# A minibinder for a helical surface of a RelE/ParE family toxin

A protein surface that mixes aromatic rings with charged and polar groups poses a problem of chemical matching. Covering nonpolar atoms is generally favorable, but taking water away from their polar neighbors carries a cost unless they find new partners. Such a surface lies on the helices of the target considered here, a type II toxin-antitoxin system RelE/ParE family toxin from Bacteroidota. The starting design is a helical minibinder of 88 residues.

Target sequence: MDYIIEFADKAQFELFDGWSWYEMQQTGLGNRFEDEVYKKIEQVRKNPLFYMVVGKHRQANTEVFPYVIVFRIEKKRNVIWIASIFHTSRHPKRKNR

Starting binder sequence: QRDLSKMSIAELVQLALEETDDPEFRAELEELRDLADRYERASAAGDEEAMEELREEQKYTAFIIHQFAKQYGLEELFRALFRAWENQ

Computed backbone of the complex, before any changes:
């Protein structure tokens, strides 16, 4: 059974914030950023256990844009919960707990 | 009205209001229109602190409107709203 994707409010705002920043740099670049995030989320949905555990969550990196998708598996609800989508330069190399 | 790129935030909000009966979406659209009007008045008064606060409020409202625009297939209209906000 395939997992359902749900977003924390924080993650939804972070995605919009990233979209708006890239869109200000170049028309259409926000959409490209957003598409890459959704592409990675789909990869996560299909094989969530592939991604490294960091604290109570797992992390997946986008390919071209320097973002990290922080998620967890809520098995009882059949949900992958997207907790955060943040820019790697804003997350120094310490572990999220 | 075919060229959304030349429309004001108020004009674009009015077009969006014609596309939805969802009371939550309508409330956010009306809030954006009010914030834009207040921004114009703050700008005319040279009140930079108010202008900064109002742009932050507009960004939060725009985030919510973006969610509704996706839900209702109004992404082109939202892009026009975003451009108008950016040029503010």
């Amino acid at each position: 059974m395939d997992y359902i994707i749900e977003f924390a409010d924080k993650a939804q705002f972070e995605l919009f914030d990233g979209w708006s920043w890239y869109e200000m740099q170049q028309t259409g670049l926000g959409n490209r950023f957003e598409d890459e995030v959704y592409k990675k989320i789909e990869q996560v949905r299909k094989n969530p256990l592939f991604y490294m555990v960091v604290g109570k969550h797992r992390q997946a990196n986008t390919e071209v844009f320097p973002y990290v998708i922080v998620f967890r598996i809520e098995k009882k609800r059949n949900v992958i919960w997207i907790a955060s989508i943040f820019h790697t330069s804003r997350h120094p190399k310490r572990k999220n707990r | 009205q075919r060229d959304l790129s030349k429309m004001s935030i108020a004009e674009l909000v009015q077009l969006a209001l014609e596309e939805t009966d969802d009371p939550e979406f309508r409330a956010e659209l009306e809030e954006l229109r009010d914030l834009a009007d207040r921004y114009e008045r703050a700008s005319a008064a040279g009140d930079e602190e108010a202008m900064e606060e109002l742009r932050e409020e507009q960004k939060y409202t725009a985030f919510i409107i973006h969610q509704f625009a996706k839900q209702y297939g109004l992404e082109e209209l939202f892009r026009a709203l975003f451009r108008a906000w950016e040029n503010q």

Each trial makes one replacement in the template, meaning the best design so far, and is judged against it. All structures and outcomes express how a computational model sees the interface, and none is a laboratory measurement.

## The binder's third and fourth helices

The first trial, Q67H in helix 3, leaves the prediction essentially unchanged. The starting design has no reliable placement on the target, and exchanging an amide for an imidazole ring does not give it one. Gln67 stays.

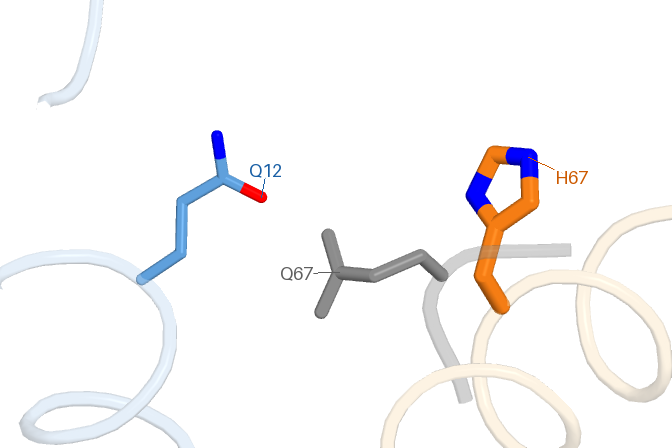
Q67H is shown with target Gln12, the old side chain in gray, the new one in orange and the target residue in blue. In every panel, a dashed line is a polar contact in that particular model; the text goes by what most predictions agree on, which may be fewer bonds.

F78L, in helix 4, comes out behind in the prediction. Leucine remains hydrophobic but is smaller and lacks the flat aromatic face. Since neither design is placed with confidence, the loss cannot be assigned to a particular contact.

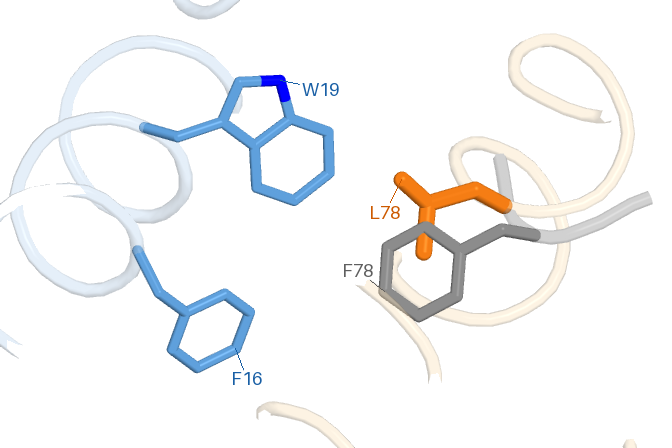
F78L is shown with target Phe16 and Trp19.

K59S, in helix 3, is a predicted loss. A long, positively charged side chain gives way to a short hydroxyl-bearing one, but the binding geometry remains too uncertain to say which property matters.

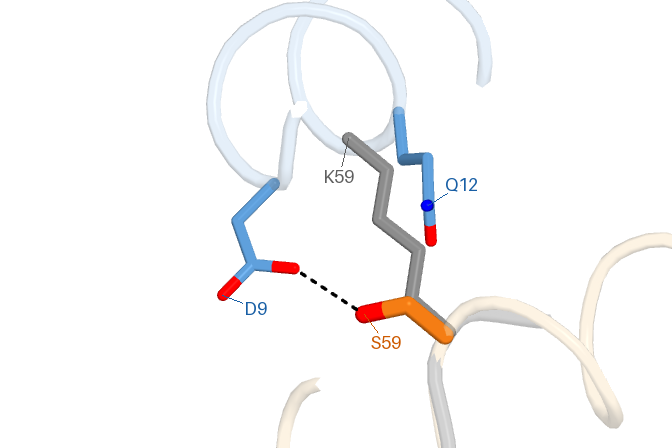
K59S is shown with target Asp9 and Gln12, with the old binder laid onto the new pose.

With K70A, the design is expected to be a weaker binder. The replacement removes a charge and most of a side chain from helix 3. Again there is no dependable complex to explain the result, and the starting design remains the template.

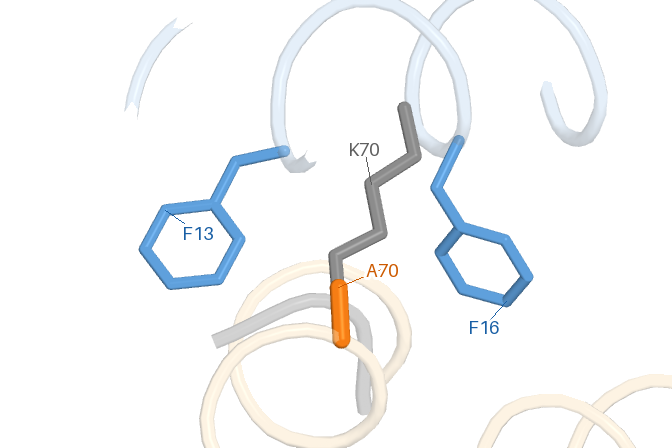
K70A is shown with target Phe13 and Phe16, with the old binder laid onto the new pose.

Q67N comes out about level with the template. Asparagine keeps the amide on a chain shorter by one carbon, and the binder's position stays unresolved. The replacement is not kept.

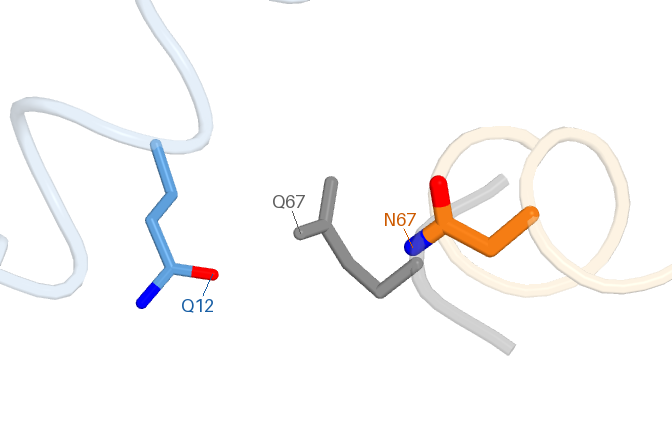
Q67N is shown with target Gln12.

H66R, in helix 3, brings a large predicted gain. Where the histidine design has no settled position, this one forms a defined interface: binder Arg66 lies against target Phe16 and Trp19 and makes a salt bridge with target Glu34. Arginine is well suited to such a mixed environment. Its carbon chain and flat guanidinium group can rest on aromatic rings, while its positive charge can pair with a carboxylate. Histidine is shorter and mostly uncharged at neutral pH, and probably cannot fill both roles. H66R is carried into the template.

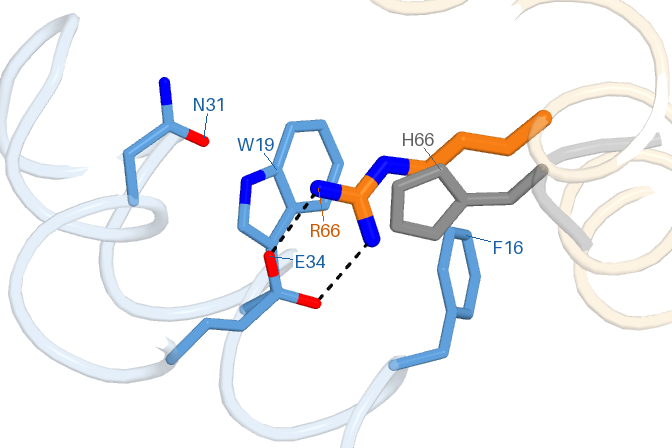
H66R is shown with target Phe16, Trp19, Asn31 and Glu34.

## The target's aromatic patch and Met24

With K59F, the modelled interface improves greatly. In the template, binder Lys59 rests against target Phe13 and forms a salt bridge with target Asp17. Phenylalanine gives up that ion pair but spreads across the target's Phe13, Phe16 and Ser20. Elsewhere, binder Trp85 loses its close packing with target Met24. Covering more of the aromatic patch seems to outweigh both losses, perhaps because a surface salt bridge competes with water and often yields little net benefit. The template now carries H66R and K59F.

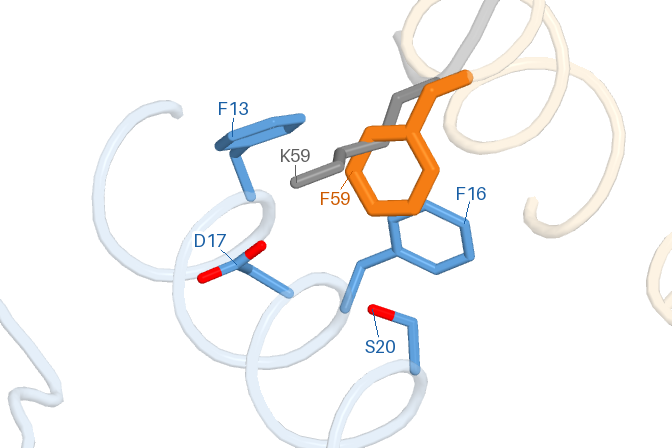
K59F is shown with target Phe13, Phe16, Asp17 and Ser20.

W85Y, in helix 4, comes out far behind in the prediction. Binder Trp85 only grazes target Met24, and tyrosine makes no consistent contact, so the direct change appears too small to explain the result. Other binder residues change partners, however. Phe82 leaves target Glu23 and Met24 and meets target Phe16, while Lys70 gains a salt bridge with target Glu34. The bulky indole may therefore help to set how the helices sit on the target, and the new contacts evidently do not compensate for its removal. Trp85 is retained.

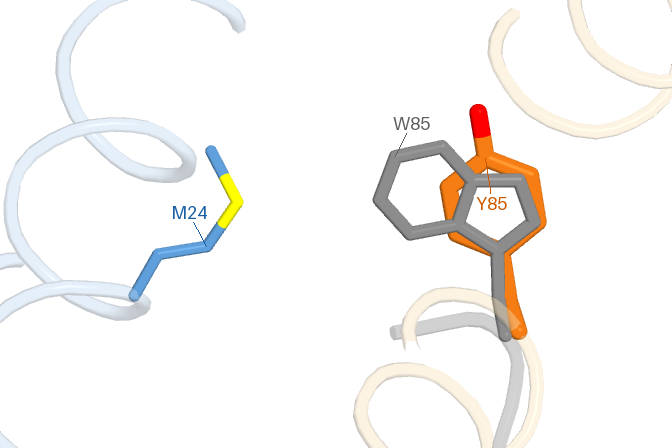
W85Y is shown with target Met24.

F59L gives a predicted loss. Binder Leu59 still meets target Phe16 but lacks the contacts that phenylalanine makes with target Phe13 and Ser20. Hydrophobic character alone appears insufficient here, as the branched side chain covers less of the patch than the ring does.

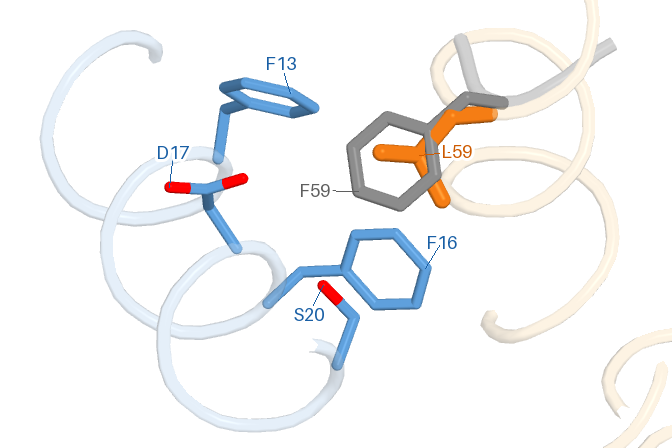
F59L is shown with target Phe13, Phe16, Asp17 and Ser20.

After R66V, the design is expected to be a much weaker binder. The arrangement in which binder Arg66 meets target Phe16, Trp19 and Glu34 gives way to an uncertain placement of the whole binder. Valine is short and neutral, so it cannot pair with the carboxylate and presumably reaches the rings poorly. Its branching near the backbone is also less favorable in a helix.

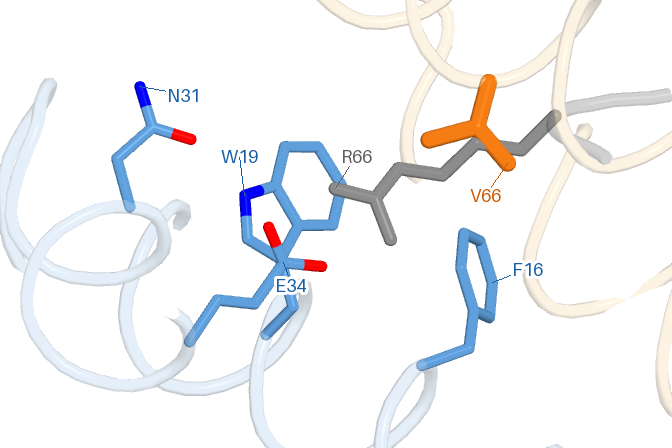
R66V is shown with target Phe16, Trp19, Asn31 and Glu34.

With E86M, in helix 4, the modelled interface deteriorates. Both glutamate and methionine lie against target Met24, so the more hydrophobic residue finds no new partner. Meanwhile, binder Arg83 loses its hydrogen bond to target Thr27. Binder Glu86 is about one helical turn from that arginine and might help to orient it through charge attraction, although this is only an inference. The template keeps the glutamate.

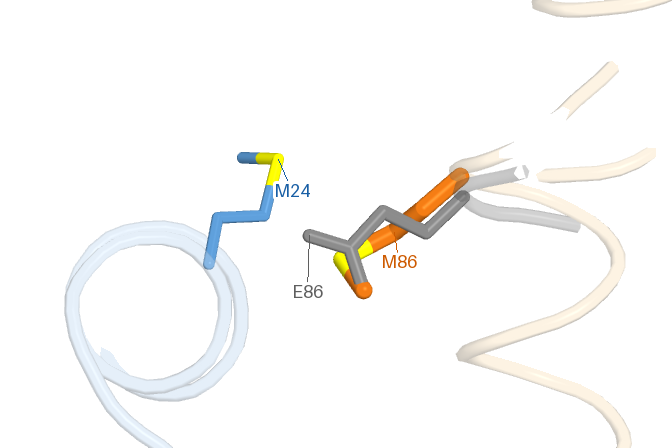
E86M is shown with target Met24.

## Binder positions around target Phe16 and Trp19

R66E produces a large predicted loss. The binder can no longer be positioned reliably on the target. In the template's geometry, the replacement would remove arginine's packing against target Phe16 and Trp19 and put a negative charge near target Glu34. Repulsion is plausible, but neutral valine also unsettles the complex, so the absence of arginine may be explanation enough.

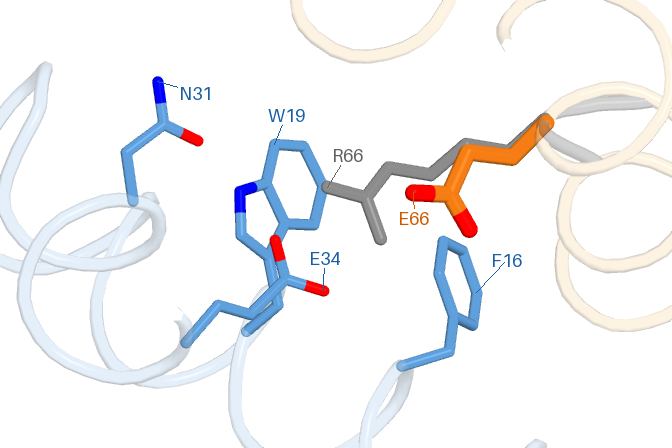
R66E is shown with target Phe16, Trp19, Asn31 and Glu34, with the variant laid onto the earlier design's pose.

F59S falls far behind the template in the prediction. Serine only brushes target Phe13 and Phe16 and no longer meets target Ser20. The effect extends to helix 4, where binder Phe78 loses its packing against target Phe16. The order of phenylalanine, then leucine, then serine suggests that position 59 contributes according to how well it covers the patch, and that it may also support neighboring contacts.

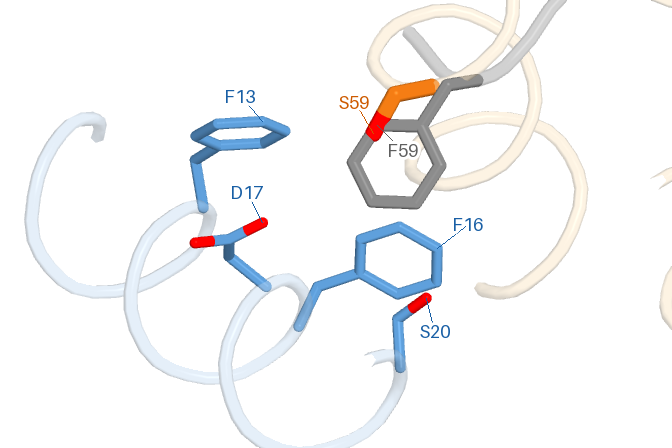
F59S is shown with target Phe13, Phe16, Asp17 and Ser20.

With F78Y, the modelled interface deteriorates sharply. Binder Phe78 sits against target Phe16 and Trp19, whereas the tyrosine variant has no trustworthy binding geometry. The only added group is a hydroxyl, which may be crowded or buried without a hydrogen-bonding partner. The earlier loss with leucine is consistent with a specific preference for phenylalanine, though that trial used a template with no defined interface.

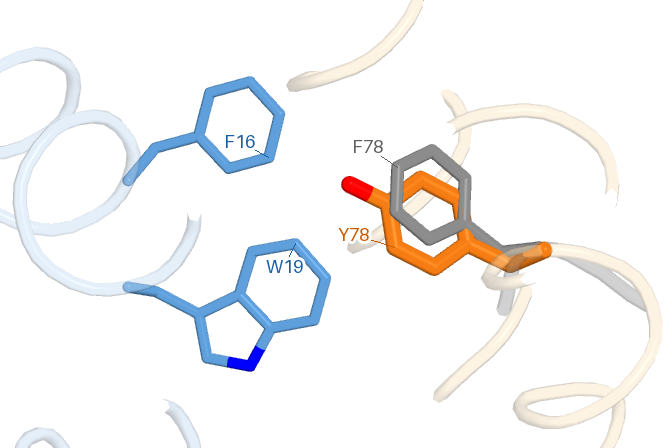
F78Y is shown with target Phe16 and Trp19.

R66F is expected to make a far weaker binder. Phenylalanine preserves the packing against target Phe16 and Trp19 but cannot form the salt bridge with target Glu34. This comparison comes closest to separating the two roles of binder Arg66, and it suggests that the charge pairing is a major part of its value. It also contrasts with K59F: exchanging a cation for a phenyl ring has opposite predicted effects at positions two turns apart on the same helix.

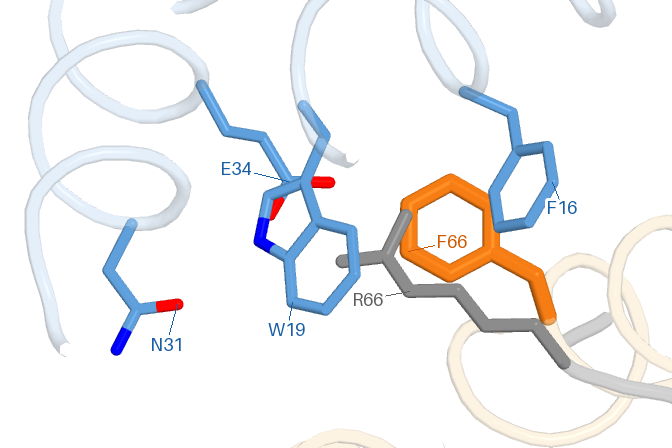
R66F is shown with target Phe16, Trp19, Asn31 and Glu34.

A62L, in helix 3, comes out ahead in the prediction. Alanine and leucine each make only glancing contact with target Phe16, so the contacts do not explain the gain. Position 62 lies between binder Phe59 and Arg66 on the same helical face, where a larger nonpolar side chain could improve the binder's own packing. A62L joins H66R and K59F in the template.

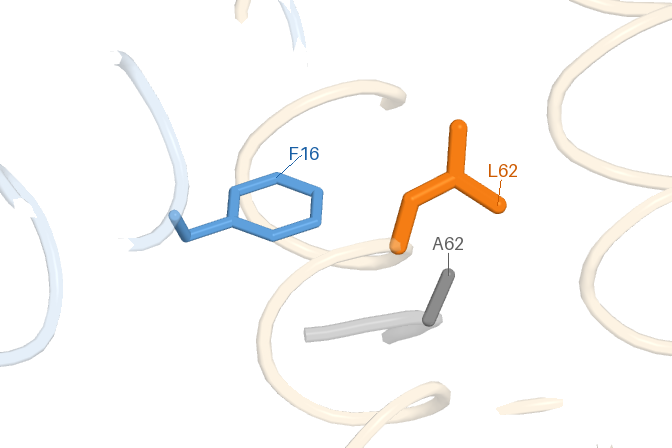
A62L is shown with target Phe16.

F59Q results in a large predicted loss. Glutamine forms a hydrogen bond with target Asp17, but the packing against target Phe13, Phe16 and Ser20 is gone. Lysine and glutamine both engage this aspartate, and both fare much worse than phenylalanine. A polar interaction from position 59 thus seems a poor exchange for coverage of the target's rings.

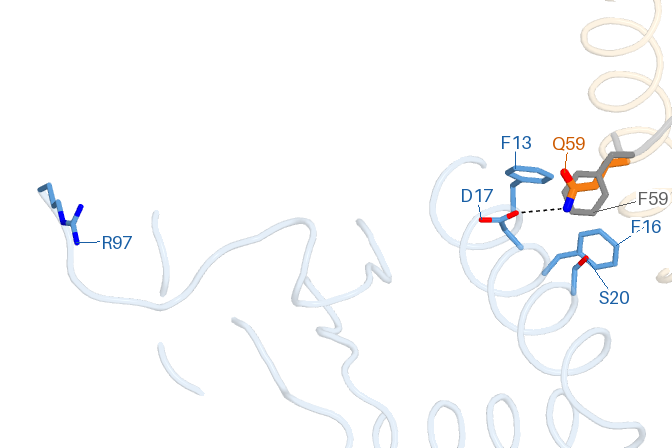
F59Q is shown with target Phe13, Phe16, Asp17, Ser20 and Arg97.

## Helix 3 near the target's C-terminal loop

E52D makes no appreciable difference to the prediction. Neither glutamate nor the shorter aspartate holds a persistent contact with the target, and the negative charge is conserved. The template keeps Glu52.

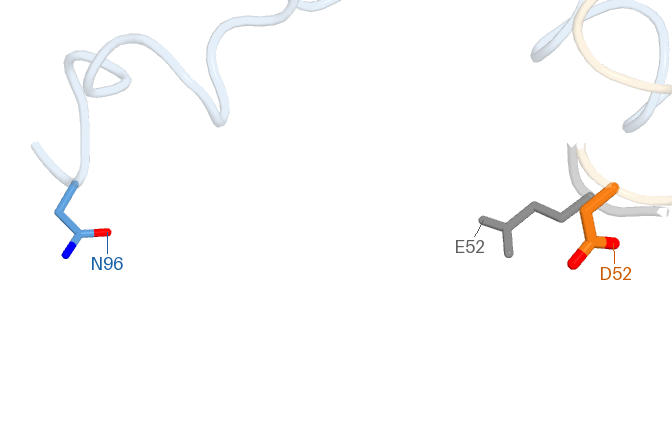
E52D is shown with target Asn96.

E56D leaves the modelled interface about as favorable as before. Binder Glu56 has a marginal contact with target Lys95 that aspartate does not maintain, which suggests that this contact contributes little. The replacement is not carried forward.

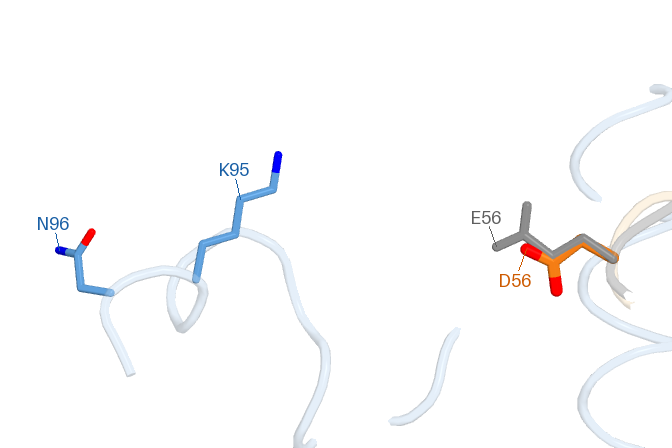
E56D is shown with target Lys95 and Asn96.

## The interface as a whole

The best design overall carries K59F, A62L and H66R. It comes out far ahead of the starting design in the prediction, and its interface is modelled with confidence.

Final binder sequence: QRDLSKMSIAELVQLALEETDDPEFRAELEELRDLADRYERASAAGDEEAMEELREEQFYTLFIIRQFAKQYGLEELFRALFRAWENQ

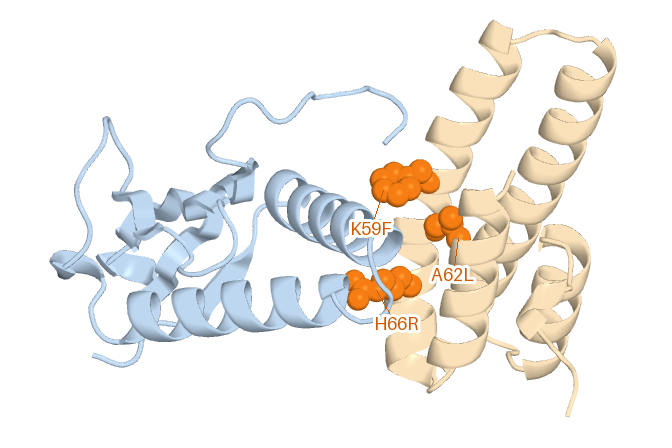
The whole final complex is shown with the target in pale blue, the binder in pale orange and the side chains that differ from the start as orange spheres.

The predictions favor a binder that covers the target's Phe13, Phe16 and Trp19 with aromatic side chains and meets the flanking glutamates with arginines. On helix 3, position 66 is best served by arginine, which combines packing against target Phe16 and Trp19 with a salt bridge to target Glu34. Position 59 favors phenylalanine, spanning target Phe13, Phe16 and Ser20, and position 62 favors leucine over alanine despite little direct contact. Binder Tyr60 also lies against target Phe13, and binder Phe63 against target Gln12, Phe13 and Phe16, although no trial tests either position.

On helix 4, the preferred residue at position 78 is phenylalanine, set against target Phe16 and Trp19. Binder Phe82 covers target Trp19, Ser20, Glu23 and Met24. Binder Arg83 forms a salt bridge with target Glu23 and hydrogen bonds to that residue's backbone and to target Thr27. Neither Phe82 nor Arg83 is varied directly, but their contacts change when binder Trp85 and Glu86, respectively, are replaced, and the predictions favor keeping both of these neighbors.

The changes to avoid, on the same computed evidence, are a smaller or polar side chain at position 59, a neutral or acidic one at position 66, and tyrosine or leucine at position 78. Added hydrophobicity is no general remedy, as R66F and E86M illustrate. The modelled site favors phenyl rings where the binder covers the aromatic patch, and a long, positively charged side chain where that patch meets target Glu34.